# Fitting a minibinder to a DUF5615 domain-containing protein

This site on a bacterial DUF5615 domain-containing protein mixes oily side chains with acidic ones and exposed backbone. A binder has to cover the nonpolar surface while offering partners to the polar groups it takes away from water.

Target sequence: MAIALYMDVHVPQAITDQLRRRGIDVLTAIEDSSAELTDEALLERASSLGRVLFTQDIRFKALAEDWQRQERPFAGLIFGHQLGGTLGQFVKDLELIALASESEEWLNVVDYLPF

Starting binder sequence: MSKKEREAYELKLLLFKARIQQFERELGIELSEEEQEEGAKLLVKAKKALGSKVEIEQAVKDFYRAKKGPIPNQ

In silico complex, binder last:
Amino acid sequence: MAIALYMDVHVPQAITDQLRRRGIDVLTAIEDSSAELTDEALLERASSLGRVLFTQDIRFKALAEDWQRQERPFAGLIFGHQLGGTLGQFVKDLELIALASESEEWLNVVDYLPF
Amino acid sequence: MSKKEREAYELKLLLFKARIQQFERELGIELSEEEQEEGAKLLVKAKKALGSKVEIEQAVKDFYRAKKGPIPNQ
Repeated sequence: MAIALYMDVHVPQAITDQLRRRGIDVLTAIEDSSAELTDEALLERASSLGRVLFTQDIRFKALAEDWQRQERPFAGLIFGHQLGGTLGQFVKDLELIALASESEEWLNVVDYLPF
Repeated sequence: MSKKEREAYELKLLLFKARIQQFERELGIELSEEEQEEGAKLLVKAKKALGSKVEIEQAVKDFYRAKKGPIPNQ
């Protein structure tokens, strides 16, 4: 089964919209009424929903890496370097990840886009 | 193999090939299209976890060394 994504507050809506048009299961922090949560609480929220979190914030990536070192479980985080690719490239990379992966493959994983 | 299984296999090949290309840039190495495809097939056969970046990177290094010798920046 394709994985479901959870989009950080600051992720451009265009990425979310394009992923949804491609049939990817996406929830945003805004839609989840979670826009005011700390990054830690947001990672916990996405994980409780079994969704892999996507962010373009390097500090959020660092938080998840700290959780890896603490052996604190989470459902996975994908960091998209804001200057490293176009919105279209992130959509293509995220679609490929979502369609090619299973949730278990992303448990406690921090990854980096674009490819 | 069913249509669904074939589509899933092709998607995994595409993802691993994208990952190999990412590591080519990060490591400063070059693999031909044929070598990238071969490497992706080996990763699928080895049942590597798609999110296990460290293990996939090591496998790519090993593959490159076997094909072309030492990695230039190591």

The binder has 74 residues, so every residue numbered above 90 here is the target's. Its first helix lies across target L96, A100 and F115, with acidic E105 and D111 nearby. All structures, and all changes in binding, are computational estimates rather than measurements. Each mutant is made from and compared with the reference, the best design so far.

## 1. Positions 18, 22 and 47

With A to L at position 18, Q to K at position 22 and K to I at position 47, the binder likely ranks far above the starting design.

L18 brings a larger nonpolar side chain to target F115. K22 gives up a hydrogen bond to the P114 backbone but gains a salt bridge with D111 and packing against Y112. On the second helix, I47 rests against E105, where lysine made no lasting contact, and binder loop residue S52 now engages E105 and L107. No single substitution can take the credit. All three carry forward.

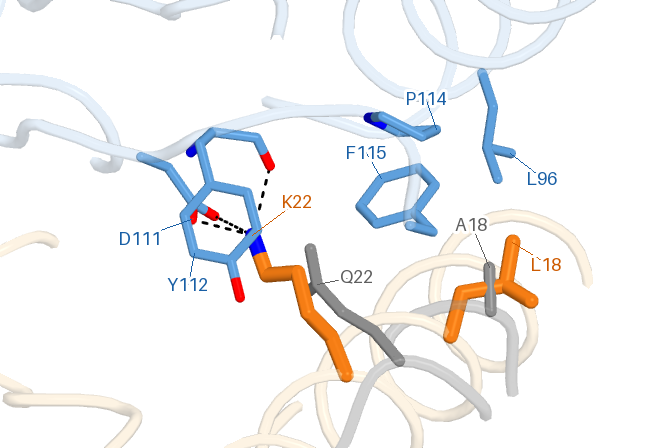
Q to K at position 22 and A to L at position 18 near target D111, Y112 and F115, with old side chains gray, new ones orange and target residues blue. Throughout, dashed lines are the polar contacts of just the one model drawn; the text goes by what most predictions agree on, which may be fewer bonds.

## 2. Positions 16 and 22

Assuming the binder acquires F to Q at position 16 and K to Q at position 22, the complex is predicted to be more stable.

Restored Q22 trades the D111 salt bridge for its former bond to the P114 backbone, keeping the one to Y112. An amide both donates and accepts hydrogen bonds, which may suit this stretch. Binder K12 switches its salt bridge from E105 to E102. Position 16 has no persistent target contact either way, though it could act indirectly. This mutant becomes the reference.

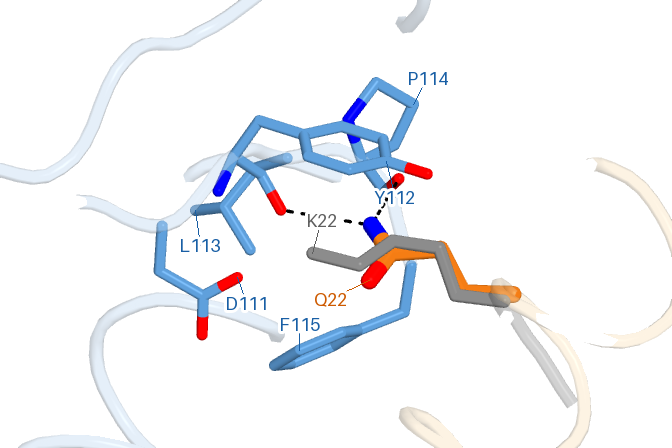
K to Q at position 22, beside target D111, Y112 and P114.

## 3. Positions 11 and 52

With L to M at position 11 and S to N at position 52, the binder is expected to bind less tightly.

M11 touches target L99 in place of L96 and A100. N52 hydrogen-bonds to the backbone of E104, E105 and L107 but loses serine's packing, and binder E26 loses its hydrogen bond and packing with Y112. The added hydrogen bonds, including others from binder R19 and G51, apparently fail to repay these losses. The reference stays.

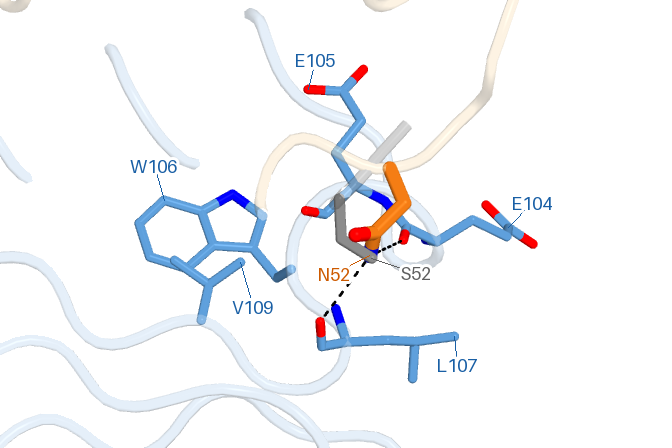
S to N at position 52, with target E104, E105 and L107.

## 4. Positions 15 and 19

With L to W at position 15 and R to Y at position 19, the binder's modelled hold on the target loosens greatly.

In the reference, L15 nestles among target L96, A100 and F115, while R19 pairs with D111. Tryptophan may be too bulky, and tyrosine cannot supply the positive charge. The mutant cannot be placed reliably on the target, so both explanations are inferences.

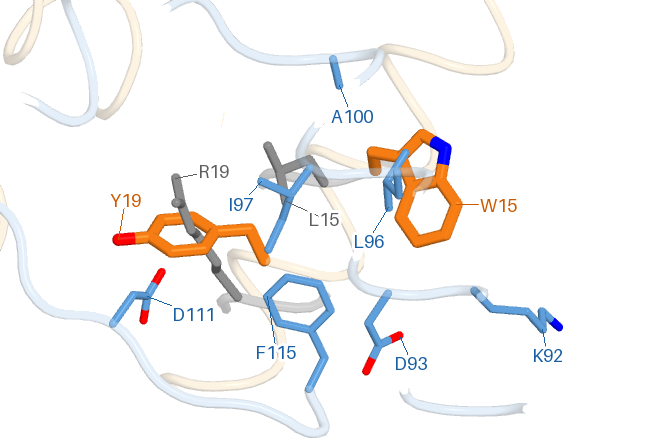
L to W at position 15 and R to Y at position 19, overlaid on the reference pose near target L96, D111 and F115.

## 5. Positions 18 and 52

What L to F at position 18 and S to H at position 52 produce is much weaker predicted binding.

F18 reaches target L96 as well as F115, but H52 loses serine's packing and its hydrogen bond to the L107 backbone. Target D111 gains a salt bridge from binder K53, along with a like-charged neighbour in binder E57. The lost loop contacts and this repulsion may outweigh the gains.

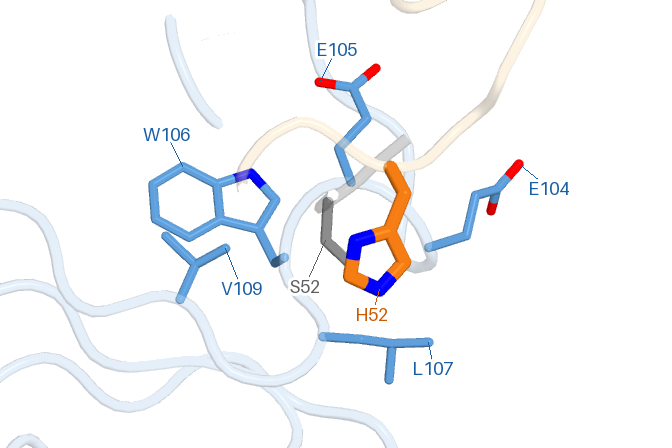
S to H at position 52, near target E105, W106 and L107.

## 6. Positions 18, 19 and 25

The mutant with L to I at position 18, R to W at position 19 and R to Y at position 25 is predicted to lose much of its affinity.

It removes two arginines: R19, which pairs with target D111, and R25, which bonds to the F115 backbone. Isoleucine also reshapes the surface offered to F115. No trustworthy bound arrangement emerges to show which change matters most.

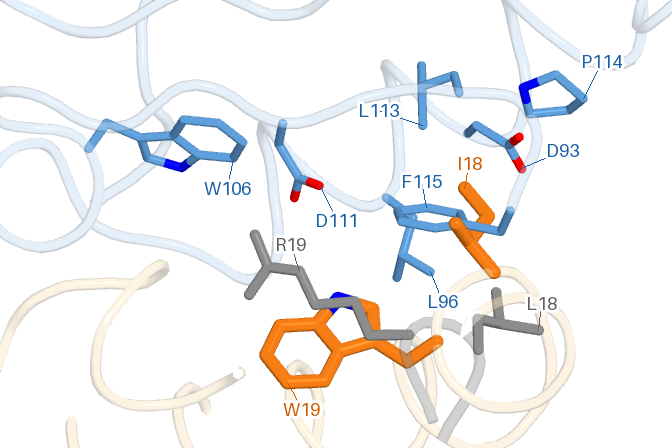
R to W at position 19 and L to I at position 18, overlaid on the reference pose near target D111 and F115.

## 7. Positions 14 and 47

With L to W at position 14 and I to R at position 47, the binder likely ranks far below the reference.

W14 still touches target L96, and R47 adds a salt bridge with E105. However, binder S52 loses its E105 packing and L107 hydrogen bond. An attractive charge pair may be worth little when the neighbouring loop is disturbed, though tryptophan's bulk could also be responsible.

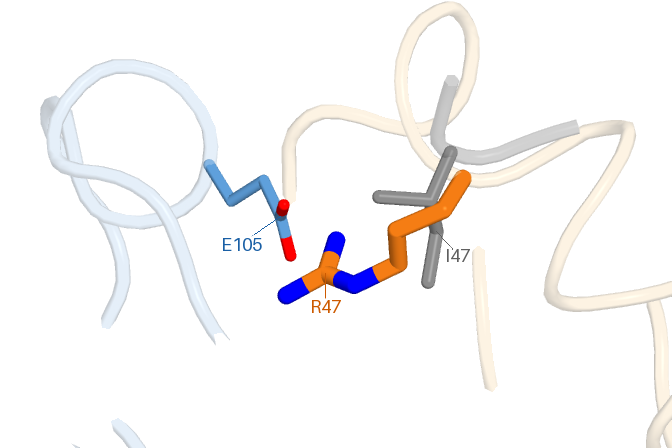
I to R at position 47, beside target E105.

## 8. Positions 14, 22 and 26

Given L to F at position 14, Q to M at position 22 and E to I at position 26, the computed complex is much less stable.

F14 keeps the contact with target L96. M22 retains only the F115 contact, losing both backbone hydrogen bonds, and I26 lets go of Y112. Nonpolar side chains here probably leave the target's polar groups without partners.

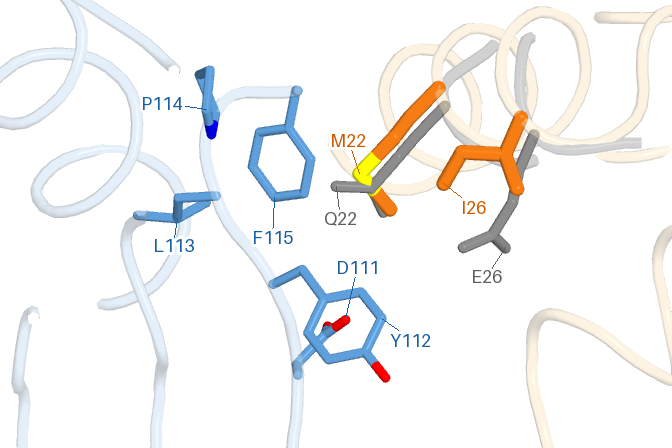
Q to M at position 22 and E to I at position 26, with target Y112, P114 and F115.

## 9. Positions 19 and 26

With R to A at position 19 and E to R at position 26, the binder is expected to bind far less tightly.

Alanine has neither the charge to pair with target D111 nor arginine's reach toward F115. R26 reverses the charge of a side chain that hydrogen-bonds to Y112. Either could be costly, but the mutant's placement is too uncertain to tell.

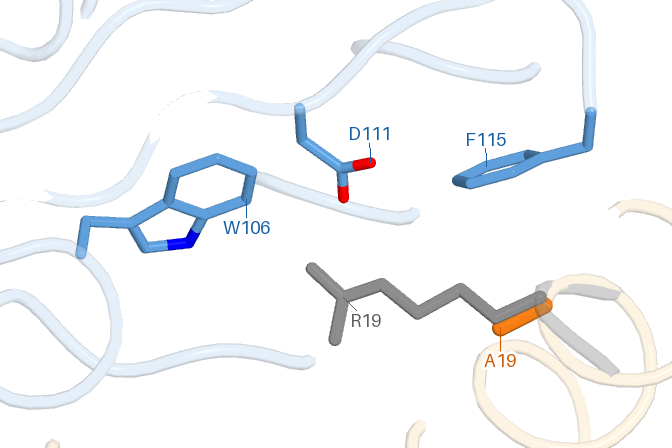
R to A at position 19, overlaid on the reference pose with target W106, D111 and F115.

## 10. Positions 12 and 52

With K to M at position 12 and S to R at position 52, the predicted hold loosens sharply.

K12 bonds to the target's A100 backbone and pairs with E102, and methionine lacks the amino group for either. R52 finds no lasting partner despite the acidic surface near the loop. Both positions disengage, and the binder shifts on the target.

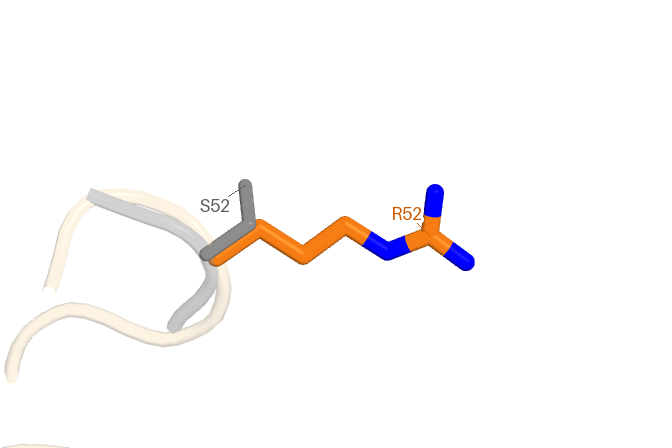
S to R at position 52, with the old binder overlaid on the new pose and no target residue close enough to draw.

## 11. Positions 15 and 25

L to P at position 15 and R to A at position 25 produce far weaker computed binding.

Proline tends to break helices, and here it replaces a leucine in the middle of the nonpolar patch. Alanine cannot reproduce the bond from R25 to the target's F115 backbone. These are plausible causes only, since the model of the complex is unreliable.

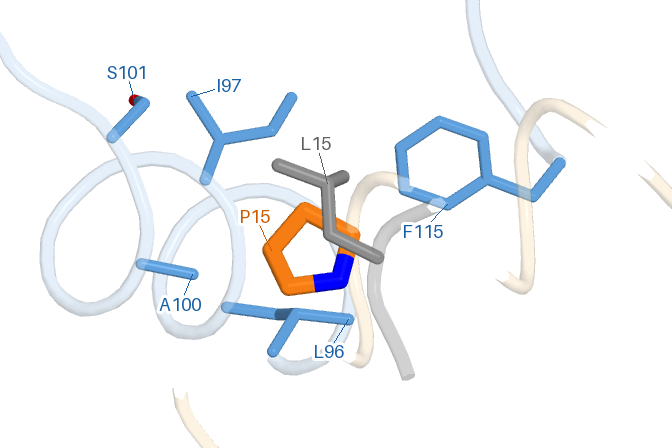
L to P at position 15, overlaid on the reference pose near target L96, A100 and F115.

## 12. Positions 15, 18 and 47

The mutant with L to T at position 15, L to M at position 18 and I to T at position 47 is predicted to suffer a large loss of affinity.

Threonine offers less nonpolar surface than L15 presents to target L96, A100 and F115, or I47 to E105. Methionine is more flexible than L18. Poorer packing is a reasonable guess, with no dependable structure to confirm it.

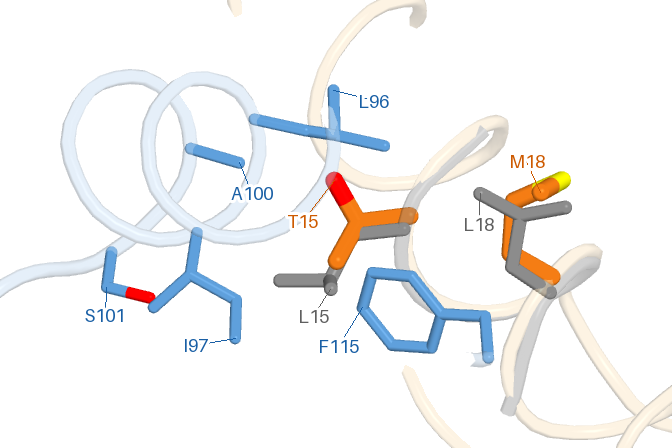
L to T at position 15 and L to M at position 18, near target L96, A100 and F115.

## 13. Positions 11, 12 and 47

With L to A at position 11, K to W at position 12 and I to N at position 47, the binder likely falls far below the reference.

The substitutions shorten a side chain that covers target L96 and A100, remove the charge facing E102, and put an amide where isoleucine meets E105. How this mutant would sit on the target is unresolved.

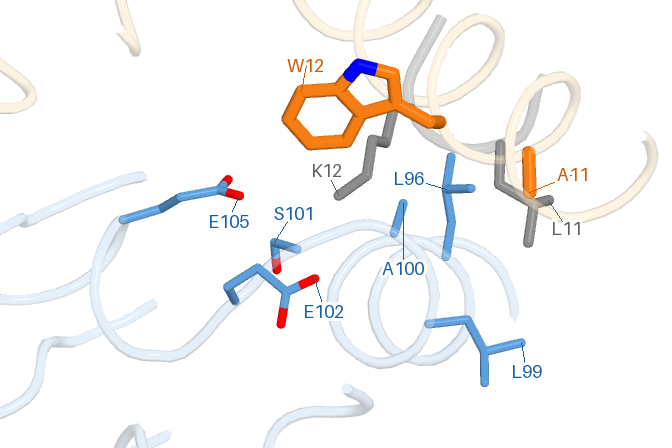
K to W at position 12 and L to A at position 11, overlaid on the reference pose near target L96, A100 and E102.

## 14. Positions 22 and 26

Assuming the binder acquires Q to E at position 22 and E to D at position 26, the modelled complex is far less stable.

E22 loses glutamine's backbone hydrogen bonds and brings a negative charge close to target D111, which probably repels it. D26 no longer holds Y112, the binder shifts, and its S52 loses the E105 packing and L107 bond.

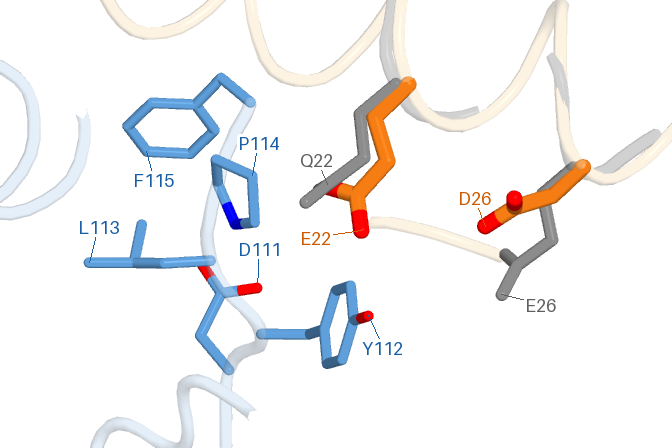
Q to E at position 22 and E to D at position 26, beside target D111, Y112 and P114.

## 15. Positions 11 and 26

With L to S at position 11 and E to D at position 26, the binder is expected to bind less tightly.

Small, polar S11 only grazes target L96 and A100, while D26 keeps both the hydrogen bond and the packing with Y112. Lost nonpolar contact is therefore the likelier cause. That aspartate can reach Y112 also points toward E22 as the larger problem in mutant 14.

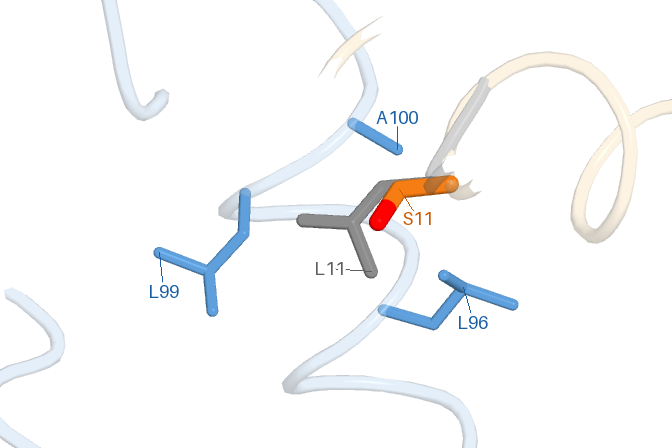
L to S at position 11, with target L96, L99 and A100.

## 16. Positions 15, 22 and 52

With L to F at position 15, Q to F at position 22 and S to Y at position 52, the predicted hold loosens greatly.

F15 adds a contact with target I97. But F22 loses the bonds to the Y112 and P114 backbone, Y52 touches L107 without bonding to it, and binder E26 leaves Y112. Extra aromatic surface seems a poor exchange for those hydrogen bonds.

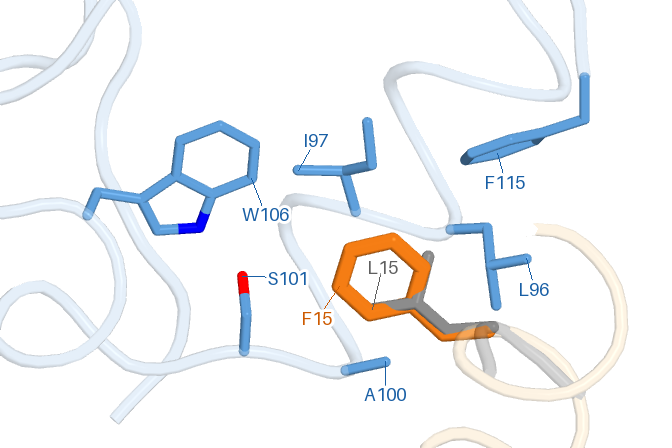
L to F at position 15, among target L96, I97, A100 and F115.

## What this target wants

The best design is mutant 2, predicted to bind far better than the start. It carries F to Q at position 16, A to L at position 18 and K to I at position 47, with position 22 back at glutamine.

Final sequence: MSKKEREAYELKLLLQKLRIQQFERELGIELSEEEQEEGAKLLVKAIKALGSKVEIEQAVKDFYRAKKGPIPNQ

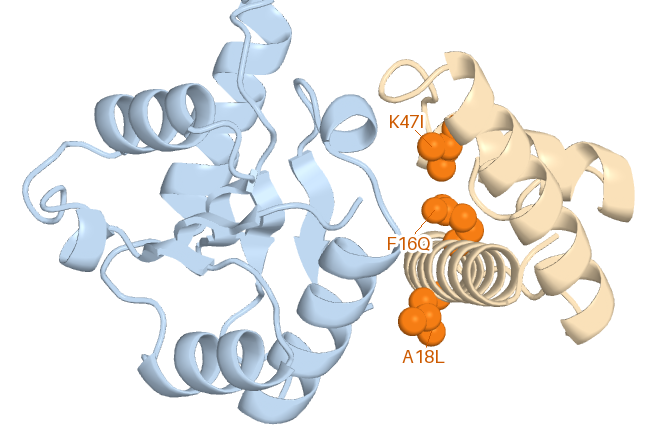
The final complex, with the target pale blue, the binder pale orange and side chains that differ from the start as orange spheres.

The predictions favor leucines at binder positions 11, 14, 15 and 18, covering target L96, A100 and F115. Around this patch they favor positive K12 and R19 opposite E102 and D111, a neutral amide at 22 for the Y112 and P114 backbone, R25 for the F115 backbone, and an acid at 26 for Y112. Nonpolar I47 and small S52 form a second foothold at E105 and L107.

Because substitutions come in groups, the cautions are inferences. The predictions argue against a negative charge near target D111, bulky residues at binder position 52, proline or small polar residues in the leucine patch, and trading hydrogen-bonding side chains for nonpolar bulk.